# Mutating a nanobody against a DUF2470 domain-containing protein

The target was a DUF2470 domain-containing protein from Eubacteriales: MHDHHHTHEHGPDCGCGSGAHEHGPDCGCGEHAHEHGPDCDCGCHGHGNSVIDDALILSRSGTVRFEKPLRADSALDALVRKIQEICEAVAVDRVILGHVKALIQCEAGQAALSITRVDAPDVTVVGAWRDDAAVSECRLSLNILSVANTGARESVEALVAGLFE

The starting binder was a nanobody (VHH): QVQLQESGGGLVQPGGSLRLSCAASGSSISSYRMGWYRQPPGKQREWVATISPSGLKRYADSVKGRFAISRDNAKNTVYLQMNDLKPEDTAVYYCNADDDDEESWGQGTQVTVSS

Modelled complex:
Amino acid sequence: MHDHHHTHEHGPDCGCGSGAHEHGPDCGCGEHAHEHGPDCDCGCHGHGNSVIDDALILSRSGTVRFEKPLRADSALDALVRKIQEICEAVAVDRVILGHVKALIQCEAGQAALSITRVDAPDVTVVGAWRDDAAVSECRLSLNILSVANTGARESVEALVAGLFE
Amino acid sequence: QVQLQESGGGLVQPGGSLRLSCAASGSSISSYRMGWYRQPPGKQREWVATISPSGLKRYADSVKGRFAISRDNAKNTVYLQMNDLKPEDTAVYYCNADDDDEESWGQGTQVTVSS
Repeated sequence: MHDHHHTHEHGPDCGCGSGAHEHGPDCGCGEHAHEHGPDCDCGCHGHGNSVIDDALILSRSGTVRFEKPLRADSALDALVRKIQEICEAVAVDRVILGHVKALIQCEAGQAALSITRVDAPDVTVVGAWRDDAAVSECRLSLNILSVANTGARESVEALVAGLFE
Repeated sequence: QVQLQESGGGLVQPGGSLRLSCAASGSSISSYRMGWYRQPPGKQREWVATISPSGLKRYADSVKGRFAISRDNAKNTVYLQMNDLKPEDTAVYYCNADDDDEESWGQGTQVTVSS
């Protein structure tokens, strides 16, 4: 029995630390717990139960290198397309229940990406961004929070790893 | 090569709205960065908005929050929704397609914002 005092999700921006190498598709419902909680149908029911405890939370930073220098707007588009592949793995009806966010830094400047609908990425530049600058690499900090499709953790981890070489 | 035809321009009062369309033919636009540019009277052509193949949208500061670009690849068409129009938005508006190898322009559509 458990425990029914879940304090709640911190905002959707809780970009949890890295280290989420969970193996296997734990059916996050029902595993232990607590959570017998029952049930895997995380269509949870009672307030304050465990949806966030089952969430997929992943953060990773690294360098993405291009085979040849690209215009910065093309490089940004290429990164957004790769991140959209990750979004497909966690989305329900093209919507991410949570968020996928990234900070992109390169010769052209800095840009912040946020995706909550797969087809509608939102980018905000931080300061100046020079679309025609030549870019050979970007520093990318990626943060994923999803309360849906959390059984896709291994697939998402593999896609994220492939993004960084 | 893609061929582009703009439509939807016209005369509108300040504060009004217009929706421009850019119909493409000859090739699919799905791999193209599509954009809207404008040329105000007596001035050089200036960038207004761009939408990438991934759906990433960017806007000039002067139109941010008032204009919205979108694309419908199935209809091979790009749109510019222009809200809260101001006299300074008066210009010929041009559609552009660019895939880093080739660039194509439409012939333009006139937008006039005047009381």

Residues are numbered sequentially along each chain, not by an antibody scheme. All structures and binding outcomes here were computed, and none came from an experiment.

The site centred on a target helix carrying acidic Asp73 and Asp77, polar Ser74 and Gln84, nonpolar Leu76 and Val80, and basic Arg81. Nearby lay a loop with Lys68 and Arg71, a strand with Val123 and Val125, and a loop with Trp129 and Asp131.

In the starting binder's CDR2, Ser52 and Ser54 hydrogen-bonded to target Asp77, Leu56 rested against Leu76 and Val123, and Arg58 formed a salt bridge with Asp131. Arg33 in CDR1 paired with target Asp73, and Asp100 in CDR3 hydrogen-bonded to target Ser74. Each step mutated the best design so far, called the parent sequence, and was compared with it.

## Step 1: S31T/R33L/D100S

Predicted affinity was higher with S31T/R33L/D100S, which became the parent sequence. Binder Arg33 had paired with target Asp73 but sat near the like charge of Arg71. Leu33 packed against both, plausibly relieving repulsion. Ser100 gave up the bond to target Ser74 and only grazed Leu70, while position 31 made no steady contact before or after.

The pose shifted too. Binder Tyr37 gained a hydrogen bond to target Arg71 and Arg58 a salt bridge to Asp73, while Ser54 lost target Val80 and Gln84. No single mutation could be credited.

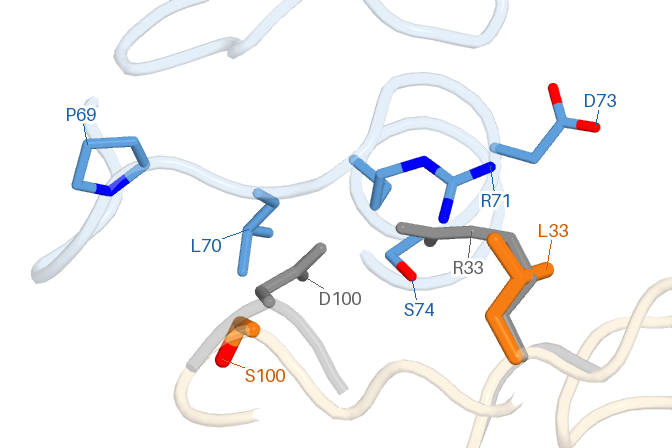
R33L/D100S near target Leu70, Arg71, Asp73 and Ser74, with the old binder laid onto the new pose, old side chains gray, new ones orange and target residues blue. Dashes in these pictures mark polar contacts in a single prediction; the description keeps to bonds found in a majority of the models.

## Step 2: P53E/L56H

Computed binding went down sharply with P53E/L56H. Binder Leu56 had packed against target Val80 and Val123, and Pro53 had lightly touched Asp77 and Arg81. The variant could not be placed reliably, so any explanation was an inference from the parent sequence: glutamate may have been repelled by Asp77, and polar histidine may have suited the valines poorly.

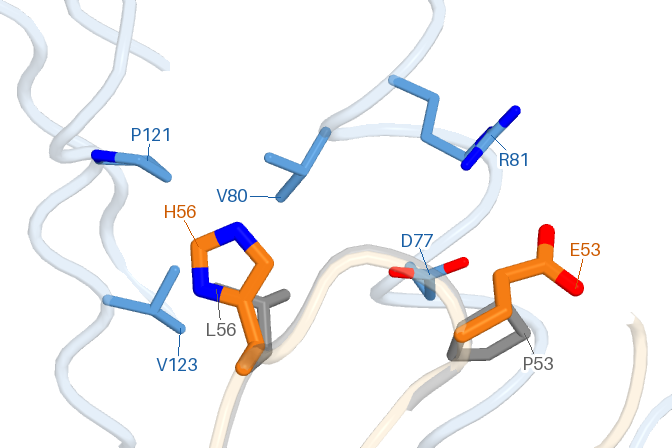
P53E/L56H laid onto the parent pose, near target Asp77, Val80, Arg81 and Val123.

## Step 3: S52I/S100F

S52I/S100F gave much lower predicted affinity and no dependable pose. Isoleucine removed the hydroxyl from binder Ser52, which had hydrogen-bonded to target Asp77. Phenylalanine added a large ring where Ser100 had only brushed target Leu70. Either the lost bond or crowding could have been responsible.

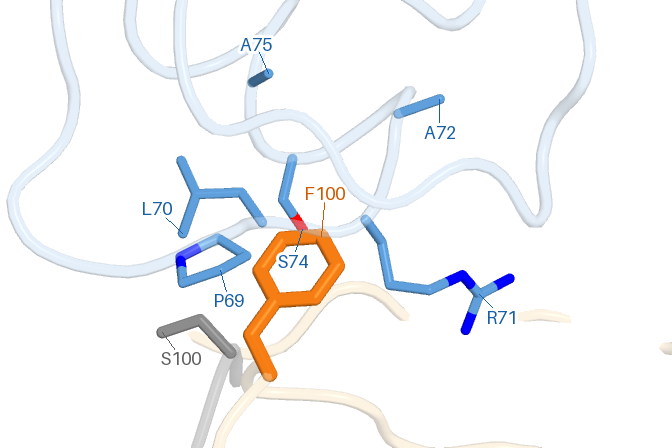
S100F laid onto the parent pose, near target Leu70, Arg71 and Ser74.

## Step 4: S54Y/S100D

With S54Y/S100D, computed binding fell steeply. Binder Ser54 had hydrogen-bonded to target Asp77, partly through backbone atoms, a close approach that tyrosine may have obstructed. Asp100 returned a negative charge to an already acidic CDR3. The pose was too uncertain to show what either did.

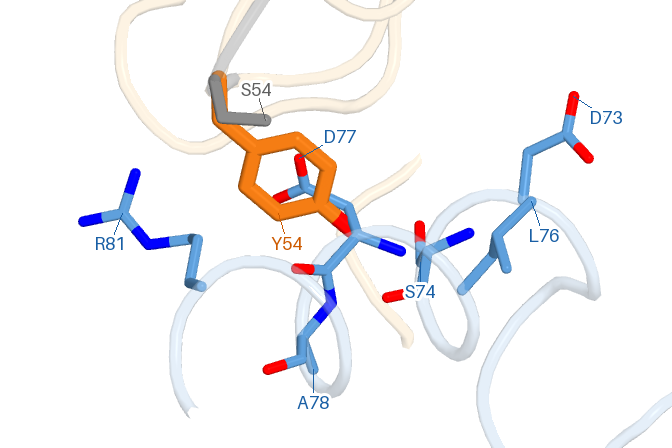
S54Y overlaid on the parent pose, beside target Asp77, Ala78 and Arg81.

## Step 5: S52G/L56N/E103K

Predicted affinity was far lower for S52G/L56N/E103K, whose placement was unresolved. Glycine had no side chain to offer target Asp77, and asparagine put a short polar group where leucine had met Val80 and Val123. Binder Glu103 had formed a salt bridge with target Arg71, so lysine probably turned an attraction into a repulsion.

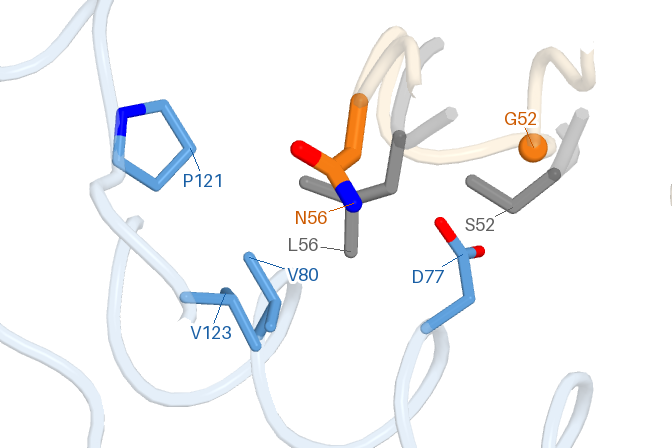
S52G/L56N with target Asp77, Val80, Pro121 and Val123.

## Step 6: L33R/S54Y/S100D

L33R/S54Y/S100D sent computed binding far down, with no reliable pose. This was the step 4 variant with the original binder Arg33 restored. Although arginine had once paired with target Asp73, it did not rescue the other mutations, and it may have revived the repulsion with target Arg71.

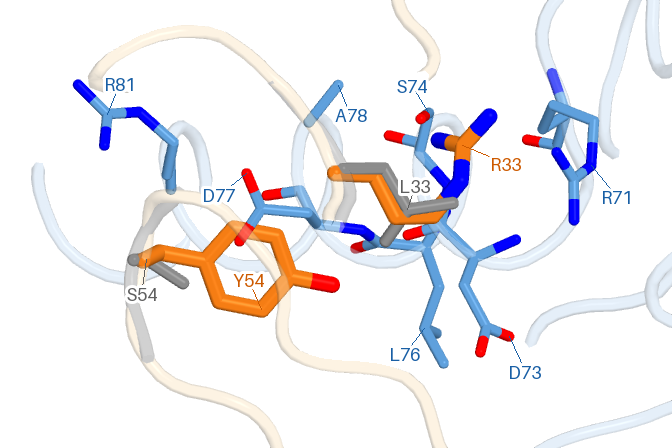
L33R/S54Y laid onto the parent pose, near target Arg71, Asp73 and Asp77.

## Step 7: L33M/S54N/R58K

Predicted affinity was much lower after L33M/S54N/R58K. Binder Arg58 had paired with target Asp73 and lain against Trp129; lysine kept the charge but lacked the flat guanidinium group. Met33 and Asn54 may also have altered the fit at target Arg71 and Asp77, respectively, though no trustworthy pose emerged. Keeping each residue's chemical class was not enough.

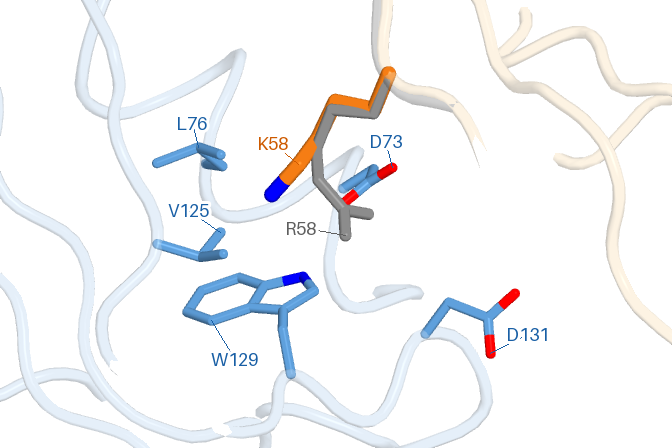
R58K overlaid on the parent pose, near target Asp73, Trp129 and Asp131.

## Step 8: L33I/S52T/D101E

Computed binding went down with L33I/S52T/D101E, and the pose was uncertain. Isoleucine and threonine branch next to the backbone, which may have disturbed binder position 33 against target Arg71 and Asp73, and position 52 against Asp77. Glu101 lengthened a side chain that had formed a salt bridge with target Lys68.

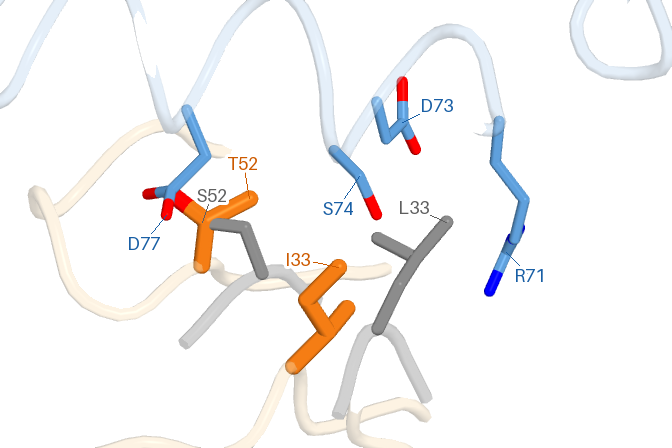
L33I/S52T with target Arg71, Asp73, Ser74 and Asp77.

## Step 9: P53S/R58H

P53S/R58H left predicted affinity far lower. Histidine, shorter and mostly neutral, was unlikely to reproduce the salt bridge from binder Arg58 to target Asp73. Serine in place of the lightly touching Pro53 may have loosened CDR2 without adding useful packing. No firm pose was available to check either idea.

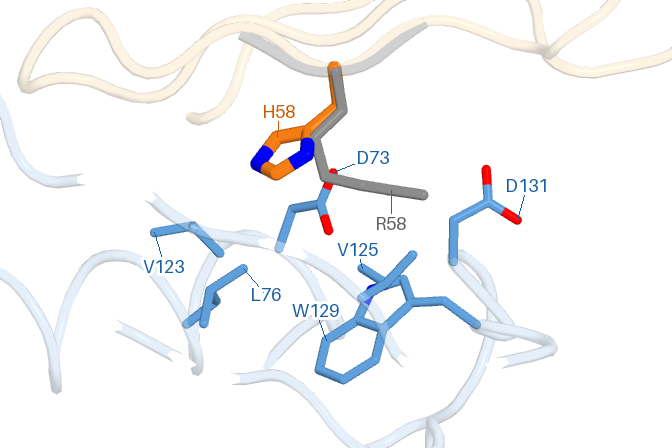
R58H laid onto the parent pose, beside target Asp73, Trp129 and Asp131.

## Step 10: S54H/L56F/D101R

A large drop in computed binding followed S54H/L56F/D101R, and the binder had no clear placement. Rigid rings replaced binder Ser54 at target Asp77 and Leu56 at the target valines, possibly crowding both spots. Arg101 reversed the charge that had complemented target Lys68.

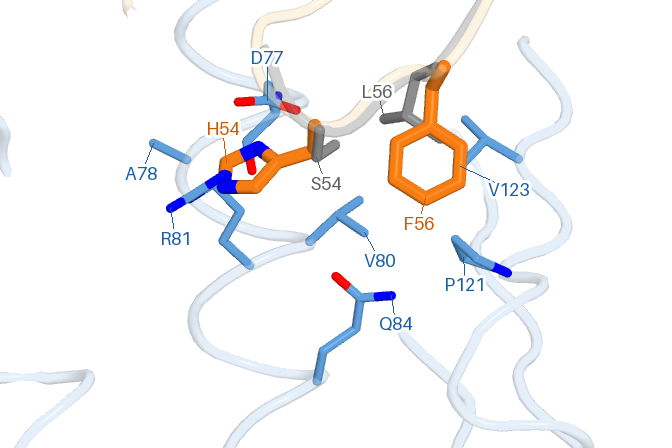
S54H/L56F overlaid on the parent pose, near target Asp77, Val80 and Val123.

## Step 11: D98E/D101Y

For D98E/D101Y, predicted affinity was much lower. Both binder aspartates had formed salt bridges, Asp98 with target Arg71 and Asp101 with target Lys68. Tyrosine removed one charge and glutamate may have misplaced the other, although the new contacts could not be determined.

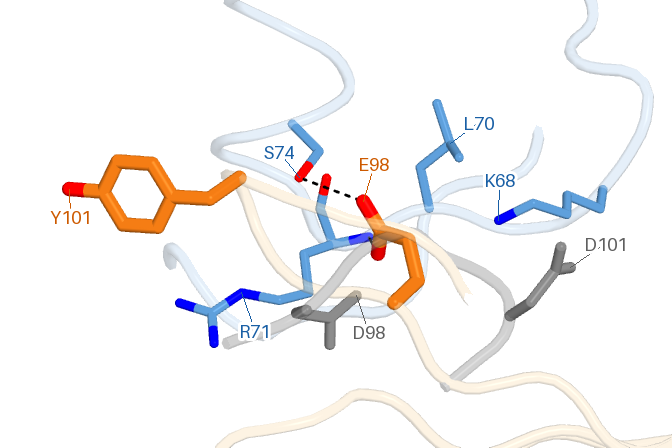
D98E/D101Y with target Lys68, Leu70, Arg71 and Ser74.

## Step 12: T50D/L56V

Computed binding dropped a long way with T50D/L56V, leaving no convincing pose. Binder Thr50 had hydrogen-bonded to target Asp73, so aspartate probably set two negative charges face to face. Val56 stayed nonpolar but may have been too short to reach target Val80 and Val123.

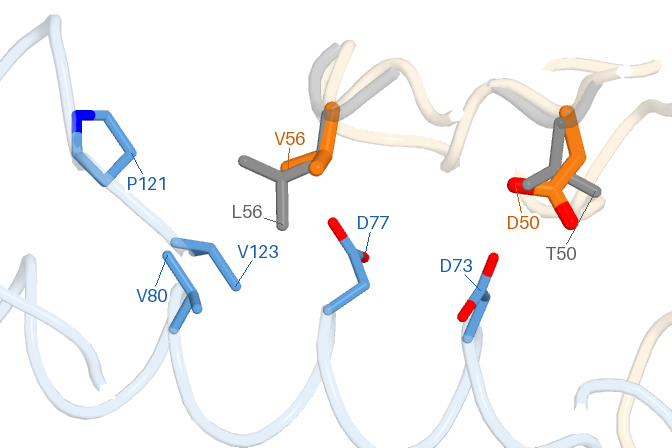
T50D/L56V laid onto the parent pose, near target Asp73, Val80 and Val123.

## Step 13: L33Y/D98E

L33Y/D98E lowered predicted affinity greatly. Binder Leu33 and Asp98 had both lain against target Arg71, the aspartate also pairing with its charge. Enlarging both may have overfilled that space, but the pose was unresolved. D98E was never tried alone, so its share remained unknown.

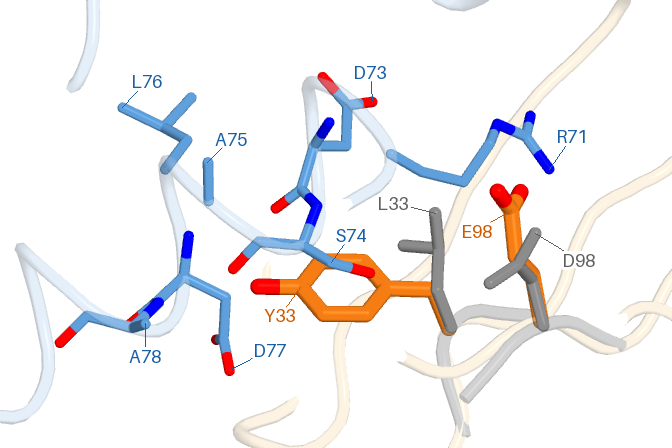
L33Y/D98E overlaid on the parent pose, beside target Arg71, Asp73 and Ser74.

## Step 14: L33V/P53D/S54I

After L33V/P53D/S54I, computed binding went down heavily and no pose was reliable. Valine shortened the binder's reach toward target Arg71 and Asp73. Near target Asp77, Asp53 added a like charge and Ile54 removed a hydroxyl, both plausibly unfavorable beside a carboxylate.

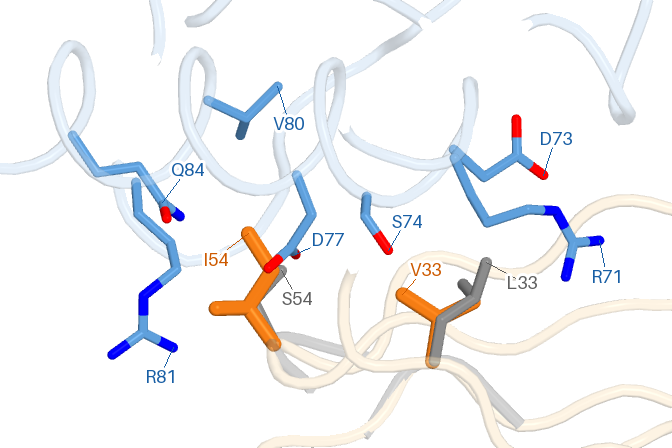
L33V/S54I laid onto the parent pose, near target Arg71, Asp73, Asp77 and Val80.

## Step 15: P53I/L56R

P53I/L56R gave far higher predicted affinity and became the parent sequence. Where proline had made only glancing contact, binder Ile53 packed against target Asp77, Val80 and Arg81 and made a backbone hydrogen bond to Asp77. Arg56 exchanged leucine's contacts with target Val80 and Val123 for a salt bridge with Asp73 and packing on Val125. Its long, charged side chain probably suited a surface where acids bordered valines.

The pose moved. Binder Thr31 gained a backbone hydrogen bond to target Arg81, Leu33 reached Ser74, and Ser54 met Pro121. Both Ser52 and Ser54 lost bonds to target Asp77, so those bonds were apparently dispensable in the new arrangement. The contributions of the two mutations could not be separated.

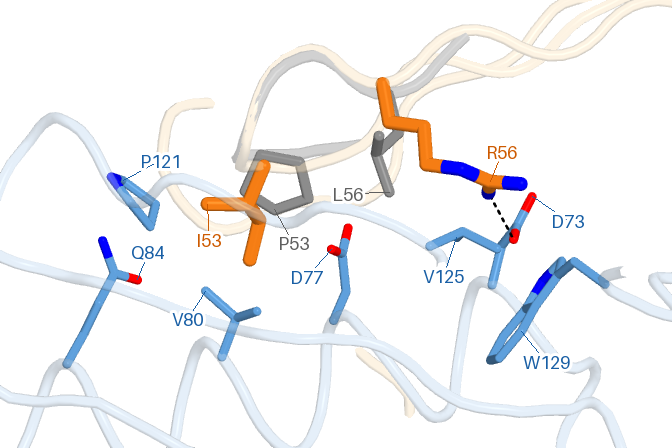
P53I/L56R near target Asp73, Asp77, Val80 and Val125, with the old binder laid onto the new pose.

## Step 16: I29F/S54T/R58S

Computed binding went up with I29F/S54T/R58S, and these mutations were carried forward. Binder position 29 had no steady target contact in either form, and Thr54 kept serine's packing on target Pro121 and Val123. Arg58 had formed salt bridges with target Asp73 and Asp131, whereas Ser58 hydrogen-bonded to Asp131.

Binder Arg56 switched from target Asp73 to Asp131, and framework Trp47 settled against target Arg71 and Asp132, while binder Asp98 lost its salt bridge with Arg71. With arginine at 56, a second one at 58 may have become unnecessary, though this step did not isolate that effect.

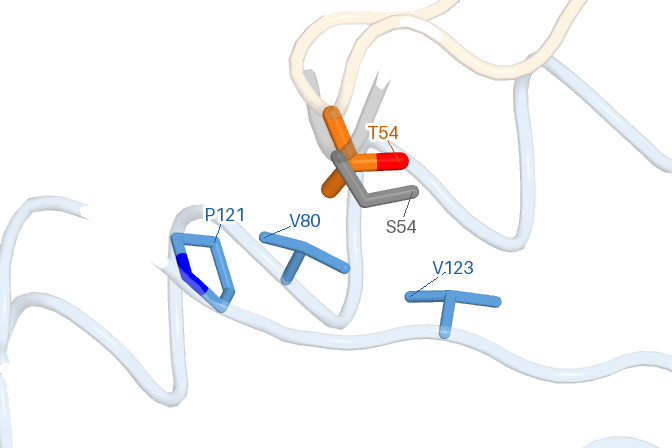
S54T with target Val80, Pro121 and Val123.

## Step 17: Y32R/S100D

Predicted affinity was lower with Y32R/S100D, so the parent sequence stayed. Binder Ser100 by now hydrogen-bonded to target Ser74, including its backbone, and to Arg81. Asp100 kept the packing on target Ala78 but traded those bonds for a salt bridge with Arg81. Binder Arg32, like tyrosine, only skimmed the target. Elsewhere, binder Leu33 gained contact with target Asp77, and Asp101 lost a backbone hydrogen bond to target Lys68. The new salt bridge may not have repaid the lost hydrogen bonds.

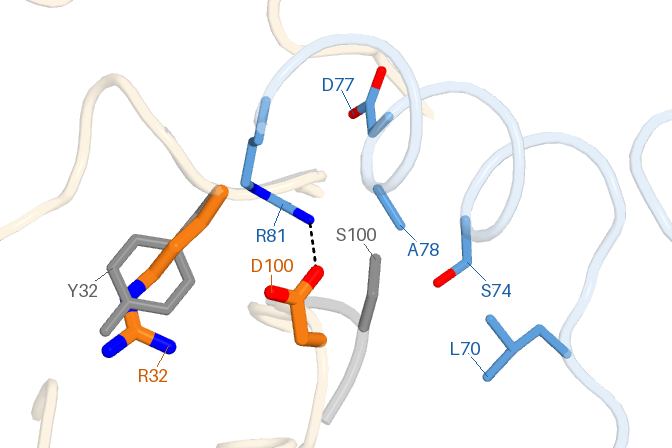
Y32R/S100D with target Ser74, Asp77, Ala78 and Arg81.

## The best design: I29F/S31T/R33L/P53I/S54T/L56R/R58S/D100S

The best design combined steps 1, 15 and 16: QVQLQESGGGLVQPGGSLRLSCAASGSSFSTYLMGWYRQPPGKQREWVATISITGRKSYADSVKGRFAISRDNAKNTVYLQMNDLKPEDTAVYYCNADDSDEESWGQGTQVTVSS

Its predicted affinity was far higher than the starting binder's, and its interface was modelled with confidence.

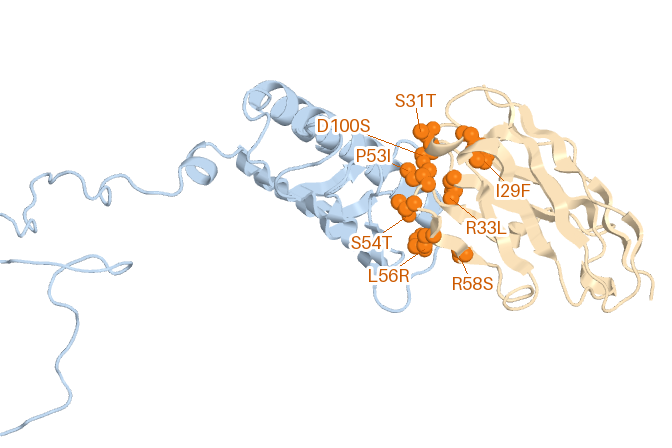
The whole final complex, with the target pale blue, the binder pale orange and side chains that differ from the start as orange spheres.

## What this target wanted from a binder

In the binder's CDR2, the predictions favored nonpolar Ile53 against target Asp77 and Val80, together with long, positive Arg56 reaching Val125 and Asp131. Small hydroxyl-bearing residues surrounded them: Thr50 at target Asp73, Thr54 at Pro121 and Val123, and Ser58 at Asp131.

Elsewhere they favored binder Leu33 against target Asp73 and Ser74, Trp47 against Arg71 and Asp132, and a small, neutral Ser100 bonding to Ser74 and Arg81. Backbone hydrogen bonds tied binder Thr31, Asp98 and Asp99 to target Arg81, and Asp101 to target Lys68.

The predictions disfavored variants with acids at binder positions 50, 53 or 100, rings at 54 or 56, or positive charges at 101 or 103, which had faced the target's basic loop. These cautions came from combined mutations, mostly made before the pose moved in step 15, so they apply to those combinations more firmly than to any single residue.